Mutating a minibinder against Spiroplasma nicotinamidase

The target is nicotinamidase from Spiroplasma: MKALIVVDYQYDFADPNGSLYWPEGETLKEGIEQKIKFYKDNNWLVVFTMDWHPENHCSFEIWPPHCIQNTKGAEILVDTSVADFIVKKAVNIDEDSYSGFNFQVKGVAPLEEWLKEQKVEEVEICGLVKQYCVDATYQDALKHGFKASIIEELVK

The starting binder is: GYKLNFKLEGEGEKSVKEVMNEFKRYMWRGVFASDALEKMTEEEFKELLDDSIEEFLRQVSERYKVDIEEVRRKLERLKPKLIEVFRFNKAANQ

A model of the two together, with the target as the first chain:
């Protein structure tokens, strides 16, 4: 089984008006949508990770407020109705990590456990930001024993 | 070397939080989300950071009514955190 991990493709990172806009992030939308369709057409899995911060999150000491729970800034900019799993990251005030694998939310399976339950052996990773959450998620996927690759044309 | 151009808008009363968020925005867009990151060394970044804090405080004191000493204290606390983030970014780009 294969899974696509779409990392943090959210308004605050991907839209030019986002509070932590990454240049050219908006240009990935169509390619990510096409890759999601490709995965679903092959009966493979699609996973989203997203920052999901409280209003006073610790990361706001360094960065402008961003991806605040239940705000436009936190919205994923592609259709998530086809998602097989969604990882909400850094939901508590003092919790912060770049990797989608480092979060444990009460009552929700950790990403590693969920992927193994689905018999996933290989993951492809796309989204934002290549040197932050994308790379960290990629490195942790390898650490947990998955065959992993970054889709270079679908990261910024 | 490289220099951030602060173009602060408005005048009058501002909260310390609003002023700090402006500085963080300039650091993000001018360094961490720009080509400048790849082109500078850590020593150049430390120099940029010191110069940017000094220039920012000068402009803030000219334009805004705010507790400037509190802004200074928060910027000094932020400085080592930004240096750590810079180091992480340089390692990730190799």
């Amino acid at each position: 089984m294969k899974a696509l991990i779409v990392v943090d493709y959210q308004y605050d990172f991907a839209d030019p008006n986002g509070s932590l806009y990454w240049p050219e992030g908006e240009t990935l939308k169509e390619g990510i949508e096409q890759k999601i369709k490709f995965y679903k057409d092959n009966n493979w899995l699609v996973v989203f990770t997203m920052d999901w911060h409280p209003e006073n999150h610790c990361s706001f000491e360094i960065w402008p407020p961003h991806c605040i729970q239940n705000t436009k800034g936190a919205e994923i900019l592609v259709d998530t109705s086809v998602a097989d799993f969604i990882v909400k990251k850094a939901v508590n005030i003092d919790e912060d990590s770049y990797s989608g694998f480092n979060f444990q939310v009460k009552g929700v399976a950790p990403l590693e456990e969920w992927l193994k339950e689905q018999k996933v052996e290989e993951v492809e990773i796309c989204g934002l930001v290549k040197q932050y959450c994308v790379d960290a998620t990629y490195q942790d996927a390898l650490k947990h024993g998955f065959k992993a690759s970054i889709i270079e044309e679908l990261v910024k | 070397g490289y220099k951030l151009n602060f173009k602060l808008e408005g005048e009058g009363e501002k909260s310390v939080k609003e002023v700090m968020n402006e500085f963080k925005r300039y650091m993000w867009r001018g360094v961490f989300a720009s080509d400048a990151l790849e082109k500078m060394t850590e020593e150049e970044f430390k120099e940029l950071l010191d110069d940017s804090i000094e220039e920012f405080l000068r402009q803030v004191s000219e334009r805004y009514k705010v507790d400037i000493e509190e802004v200074r204290r928060k910027l000094e606390r932020l400085k080592p955190k930004l240096i750590e983030v810079f180091r992480f970014n340089k390692a990730a780009n190799q």

Every structure and binding outcome here is a computed prediction, and none is a laboratory measurement.

Step 1. N5R changes a binder loop residue, Asn5, that has no stable contact with the target. Should this mutation be avoided?

Prediction: Not necessarily; it is about neutral. Arg5 does not engage the target either. The starting design remains the parent, the best design so far, on which each step builds.

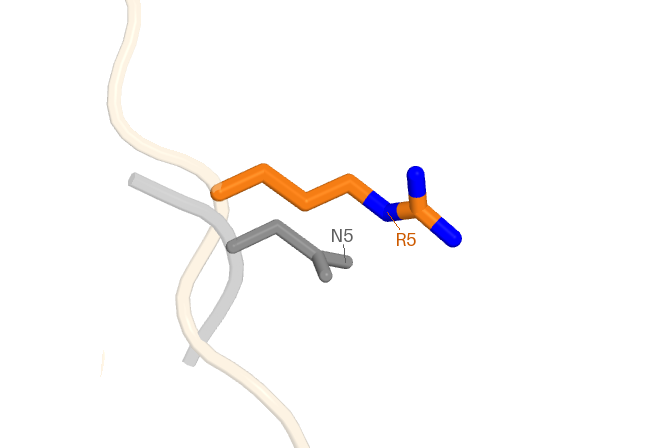
N5R, with the old side chain gray and the new one orange; target residues, blue in close-ups, are too distant to appear here. Here and below, any dashes link polar atoms that lie close in one sampled model; the text follows the consensus of the predictions, so the two can differ.

Step 2. R25P/L78F/A92I replaces three binder residues that only graze the target: Arg25 at Ser19 and Pro64, Leu78 at Glu61 and Ile62, and Ala92 at Gln131. Gain, loss or no change?

Prediction: A large loss, and the mutations are dropped. The binder can no longer be placed reliably on the target. Proline may disrupt its first helix, but no single mutation can be blamed.

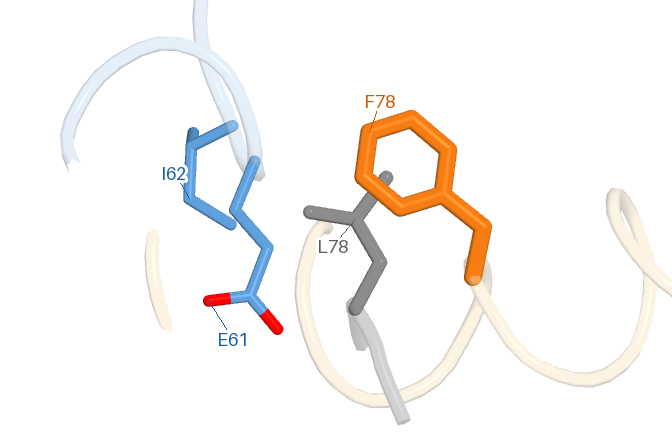
L78F beside target Glu61 and Ile62.

Step 3. In R25K/E70K/N89Q, binder Arg25 starts out brushing target Ser19 and Pro64, Glu70 has no stable contact, and Asn89 hydrogen-bonds to target Gln131 and Tyr132 while resting against the latter. Does the set reduce binding?

Prediction: No, binding holds, and the parent stays. Lys25 grazes target Pro64, Lys70 finds no partner, and Gln89 keeps only target Tyr132. Packing on target Pro23 and Tyr98 also lapses, apparently at little net cost.

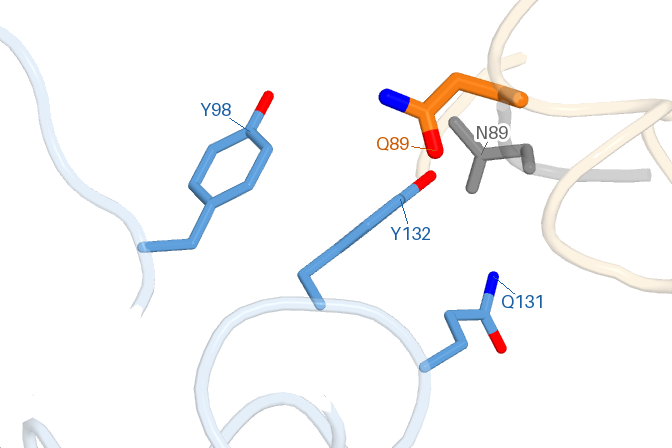
N89Q with target Tyr98, Gln131 and Tyr132.

Step 4. N89H alters only binder Asn89, the hydrogen-bond partner of target Gln131 and Tyr132. How is the thermodynamic favourability of binding affected?

Prediction: It is essentially unaffected, so the parent stays. His89 lies against target Gln131 and makes neither hydrogen bond, which suggests that these bonds are dispensable.

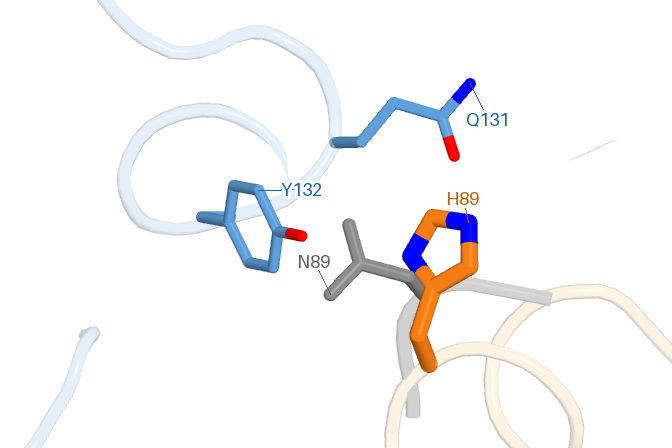
N89H with target Gln131 and Tyr132.

Step 5. E38L/L82Y/N89D replaces binder Glu38, which has no stable contact, Leu82, which rests on target Trp63, and Asn89, bonded to target Gln131 and Tyr132. Is the binder likely to become stickier?

Prediction: Yes, likely stickier, and this becomes the parent. Tyr82, in the fourth helix, still meets target Trp63 and adds a hydrogen bond to the backbone of target Ile62. Asp89 keeps target Tyr132, and Leu38 makes no lasting contact. Tyrosine's pairing of a ring with a hydroxyl is a plausible cause, though the three mutations share the result.

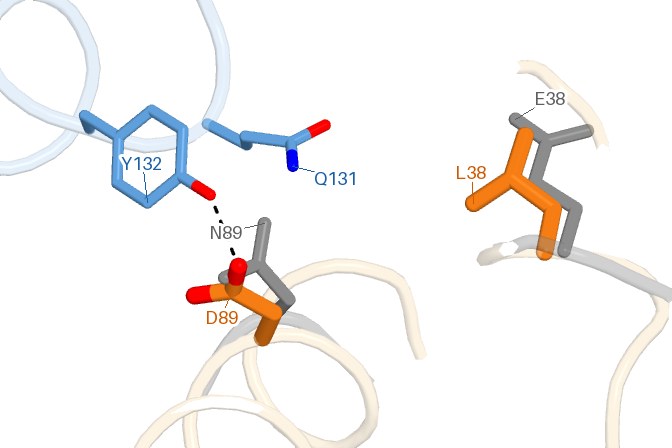
N89D and E38L, with target Gln131 and Tyr132.

Step 6. N93D puts a negative charge in place of binder Asn93, which in this parent hydrogen-bonds to target Gln131. True or false: it makes a weaker binder.

Prediction: False; binding barely shifts, and the parent stays. Asp93 loses the contact, so this bond near the chain's end probably contributes little.

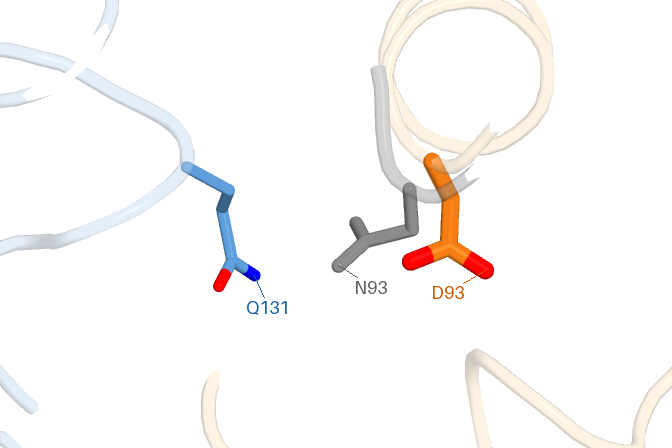
N93D near target Gln131.

Step 7. R29Y replaces Arg29 in the binder's first helix, where it hydrogen-bonds to the backbone of target Gly18. Should it be avoided?

Prediction: Yes, binding drops, so Arg29 stays. Tyr29 bonds to the backbone of target Tyr21 instead, and binder Asn21 loses its packing on target Pro65. A rigid ring may fit this target loop less well than flexible arginine does.

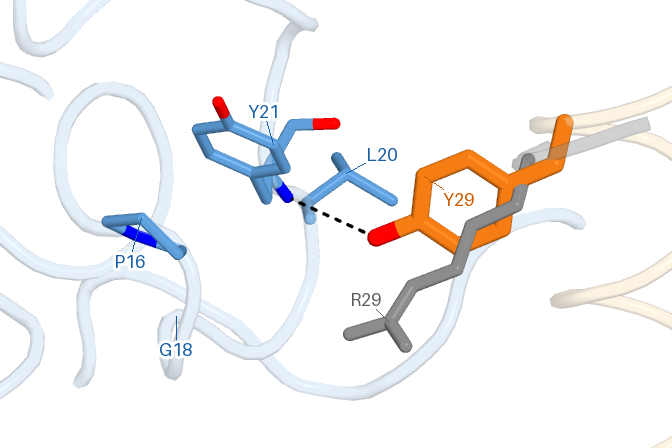
R29Y with target Pro16, Gly18, Leu20 and Tyr21.

Step 8. W28M replaces binder Trp28, which nestles among target Leu20, Trp22 and Trp63 and hydrogen-bonds to the target backbone at Leu20 and Tyr21. Gain, loss or no change?

Prediction: Loss, and the parent stays. Met28 reaches the same hydrophobic side chains, but its own cannot donate a hydrogen bond. The site seems to reward tryptophan's broad ring and NH group.

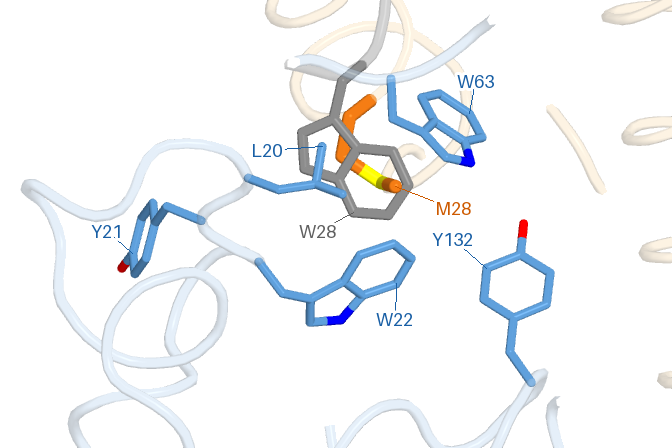
W28M among target Leu20, Tyr21, Trp22, Trp63 and Tyr132.

Step 9. Y82T shortens binder Tyr82, which bonds to the backbone of target Ile62 and leans on target Trp63. Does it reduce binding?

Prediction: Yes, sharply, so Tyr82 stays. Thr82 has no lasting contact with the target. Threonine also carries a hydroxyl, but is probably too short to deliver it or to fill the ring's space.

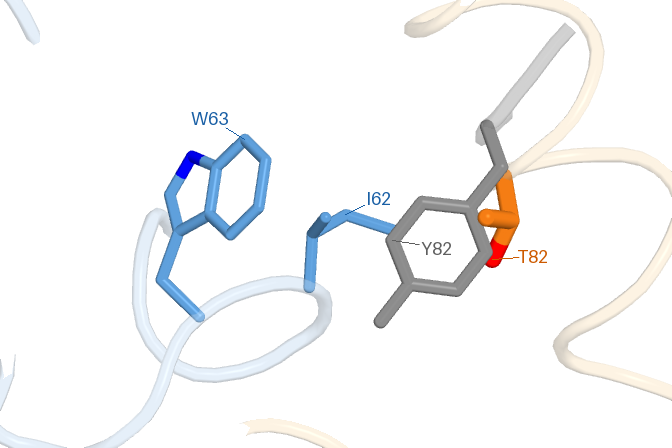
Y82T beside target Ile62 and Trp63.

Step 10. W28L puts a branched side chain where binder Trp28 meets target Leu20, Trp22 and Trp63 and bonds to the nearby backbone. What happens to the thermodynamic favourability of binding?

Prediction: It goes down, and Trp28 stays. Like methionine, Leu28 keeps the hydrophobic partners and loses the backbone bonds. Contacts elsewhere shift both ways, but the two results suggest that hydrophobicity alone is not enough here.

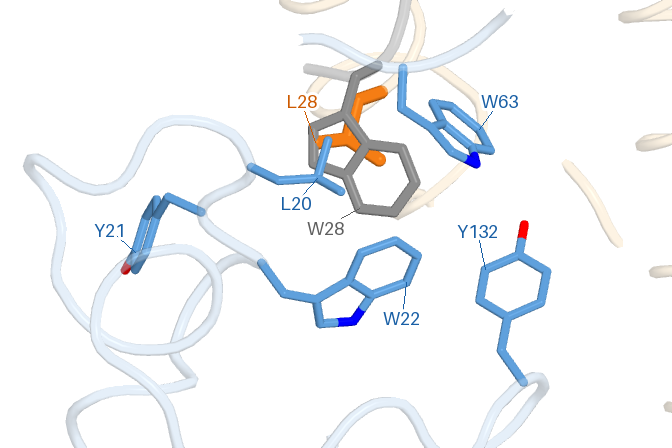
W28L among target Leu20, Tyr21, Trp22, Trp63 and Tyr132.

Step 11. R25K, now on its own, replaces binder Arg25, which in this parent lies against target Pro64. Is it likely to make the binder stickier?

Prediction: No, likely unchanged, and the parent stays. Lys25 only skims target Pro64. Trading one long, positive side chain for another seems to matter little.

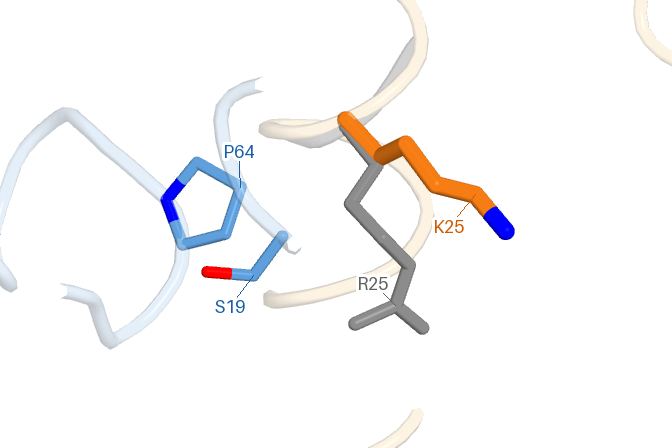
R25K near target Ser19 and Pro64.

Step 12. R25S removes most of the binder side chain that rests on target Pro64. True or false: the result is a weaker binder.

Prediction: False, it is stronger, and it becomes the parent. Ser25 hardly reaches target Pro64, while binder Tyr82 gains packing on target Ile62. That packing also appears in variants that fare worse, so the contacts do not explain the gain. Shedding bulk or positive charge may help.

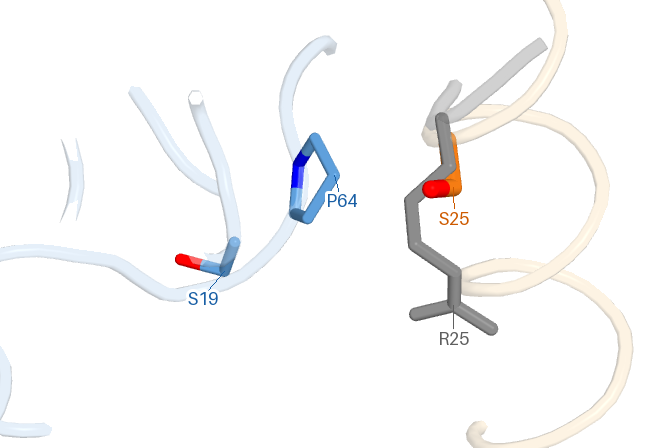
R25S near target Ser19 and Pro64.

Step 13. K24I/A33Y/L78Y changes three interface residues. Binder Lys24 hydrogen-bonds to the backbone of target Phe60 and lies along target Glu61 through Pro64, Ala33 touches target Trp22, and Leu78 touches target Ile62. Should the set be avoided?

Prediction: Yes, binding drops steeply, and the parent stays. No dependable bound arrangement emerges. The tyrosines may crowd the interface, or beta-branched isoleucine may sit poorly in the helix, but their effects cannot be separated.

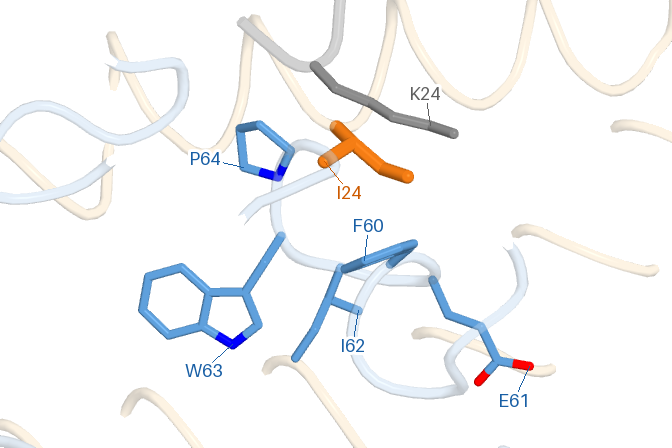
K24I with target Phe60, Glu61, Ile62, Trp63 and Pro64.

Step 14. K24L alone replaces binder Lys24, with its bond to the target Phe60 backbone and its packing along Glu61 through Pro64. Gain, loss or no change?

Prediction: Gain, and this becomes the parent. Leu24 gives up the hydrogen bond but sits against target Ile62, Trp63 and Pro64. Binder Trp28 picks up target Pro64, Phe88 meets target Tyr132 and Asp89 bonds to target Gln131, while Tyr82 leaves target Trp63. Leucine probably suits this nonpolar patch because it covers it without burying a charge.

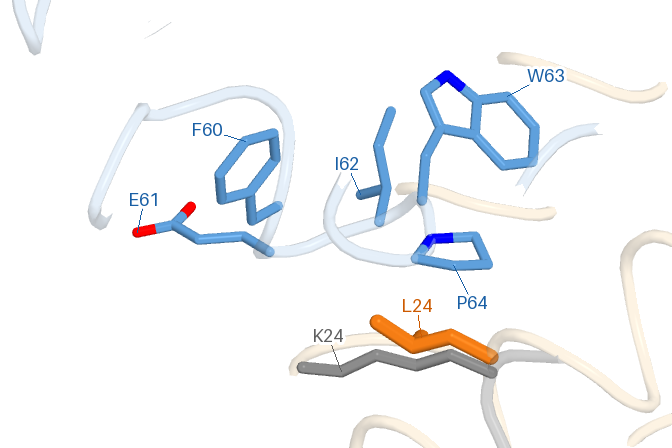
K24L with target Phe60, Glu61, Ile62, Trp63 and Pro64.

Step 15. Y82K replaces binder Tyr82, which now both presses against target Ile62 and bonds to its backbone. Does it reduce binding?

Prediction: Yes, greatly, and the parent stays. The variant's position on the target is too uncertain to assign contacts. Lysine has length but no ring, and its charge is probably unwelcome beside target Ile62 and Trp63.

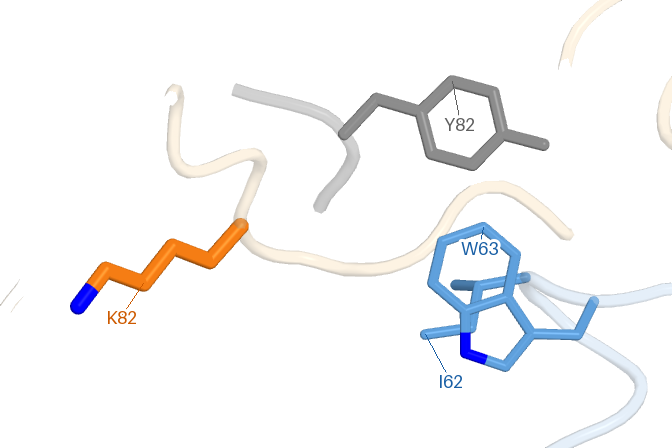
Y82K laid onto the parent's pose, with target Ile62 and Trp63.

Step 16. L38A trims Leu38, which sits in the binder's second helix without a stable target contact. How is the thermodynamic favourability of binding affected?

Prediction: It is about the same, so Leu38 stays. Ala38 does not engage the target either. Leucine itself is therefore unlikely to explain the gain in step 5, although removing the original glutamate could still matter.

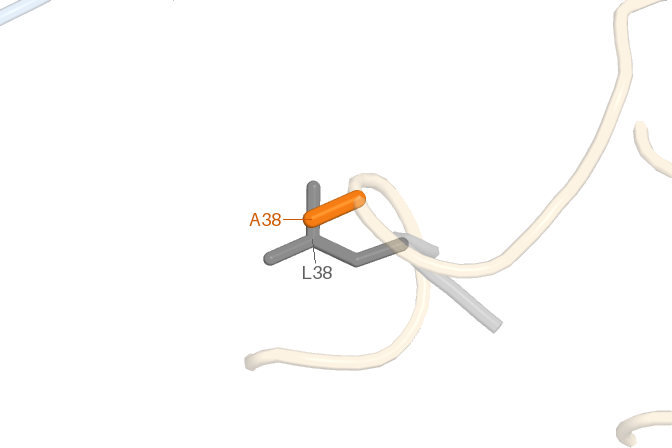
L38A, with no target residue near enough to show.

The best design overall comes from step 14. It carries K24L/R25S/E38L/L82Y/N89D and is predicted to bind far better than the start, with a confidently modelled interface.

Its sequence is: GYKLNFKLEGEGEKSVKEVMNEFLSYMWRGVFASDALLKMTEEEFKELLDDSIEEFLRQVSERYKVDIEEVRRKLERLKPKYIEVFRFDKAANQ

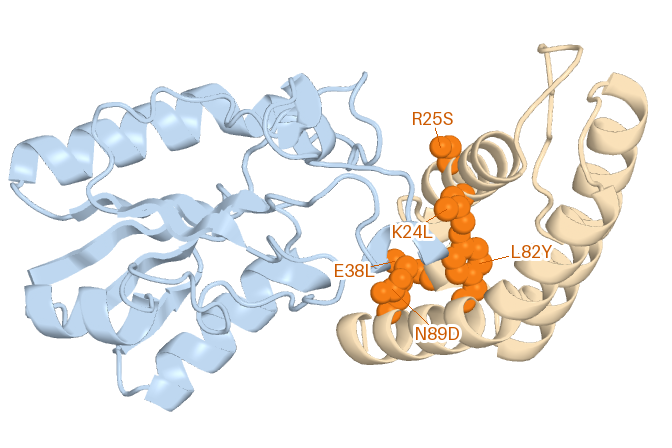
The final complex, with the target pale blue, the binder pale orange and the side chains that differ from the start as orange spheres.

For this target, the predictions favour a binder whose first and fourth helices cover the nonpolar surface of target Leu20, Trp22, Ile62, Trp63 and Pro64. Binder positions 28 and 82 do best with aromatic side chains that both pack and hydrogen-bond to the target backbone: tryptophan reaching target Tyr21, and tyrosine reaching target Ile62. Nearby on the binder, they favour nonpolar leucine at 24, small serine at 25 and arginine over tyrosine at 29.

The model also pairs binder Lys81 with target Glu61 in a salt bridge, binder Phe32 and Val85 with target Trp63, and binder Phe88 with target Tyr98 and Tyr132, though no step tests these. Binder positions 5, 38, 89 and 93 appear tolerant.

The predictions argue against methionine or leucine at binder position 28, and strongly against threonine or lysine at 82. Proline at 25, isoleucine at 24 and larger side chains at 33, 78 or 92 call for caution, but the evidence against them comes only from combined mutations.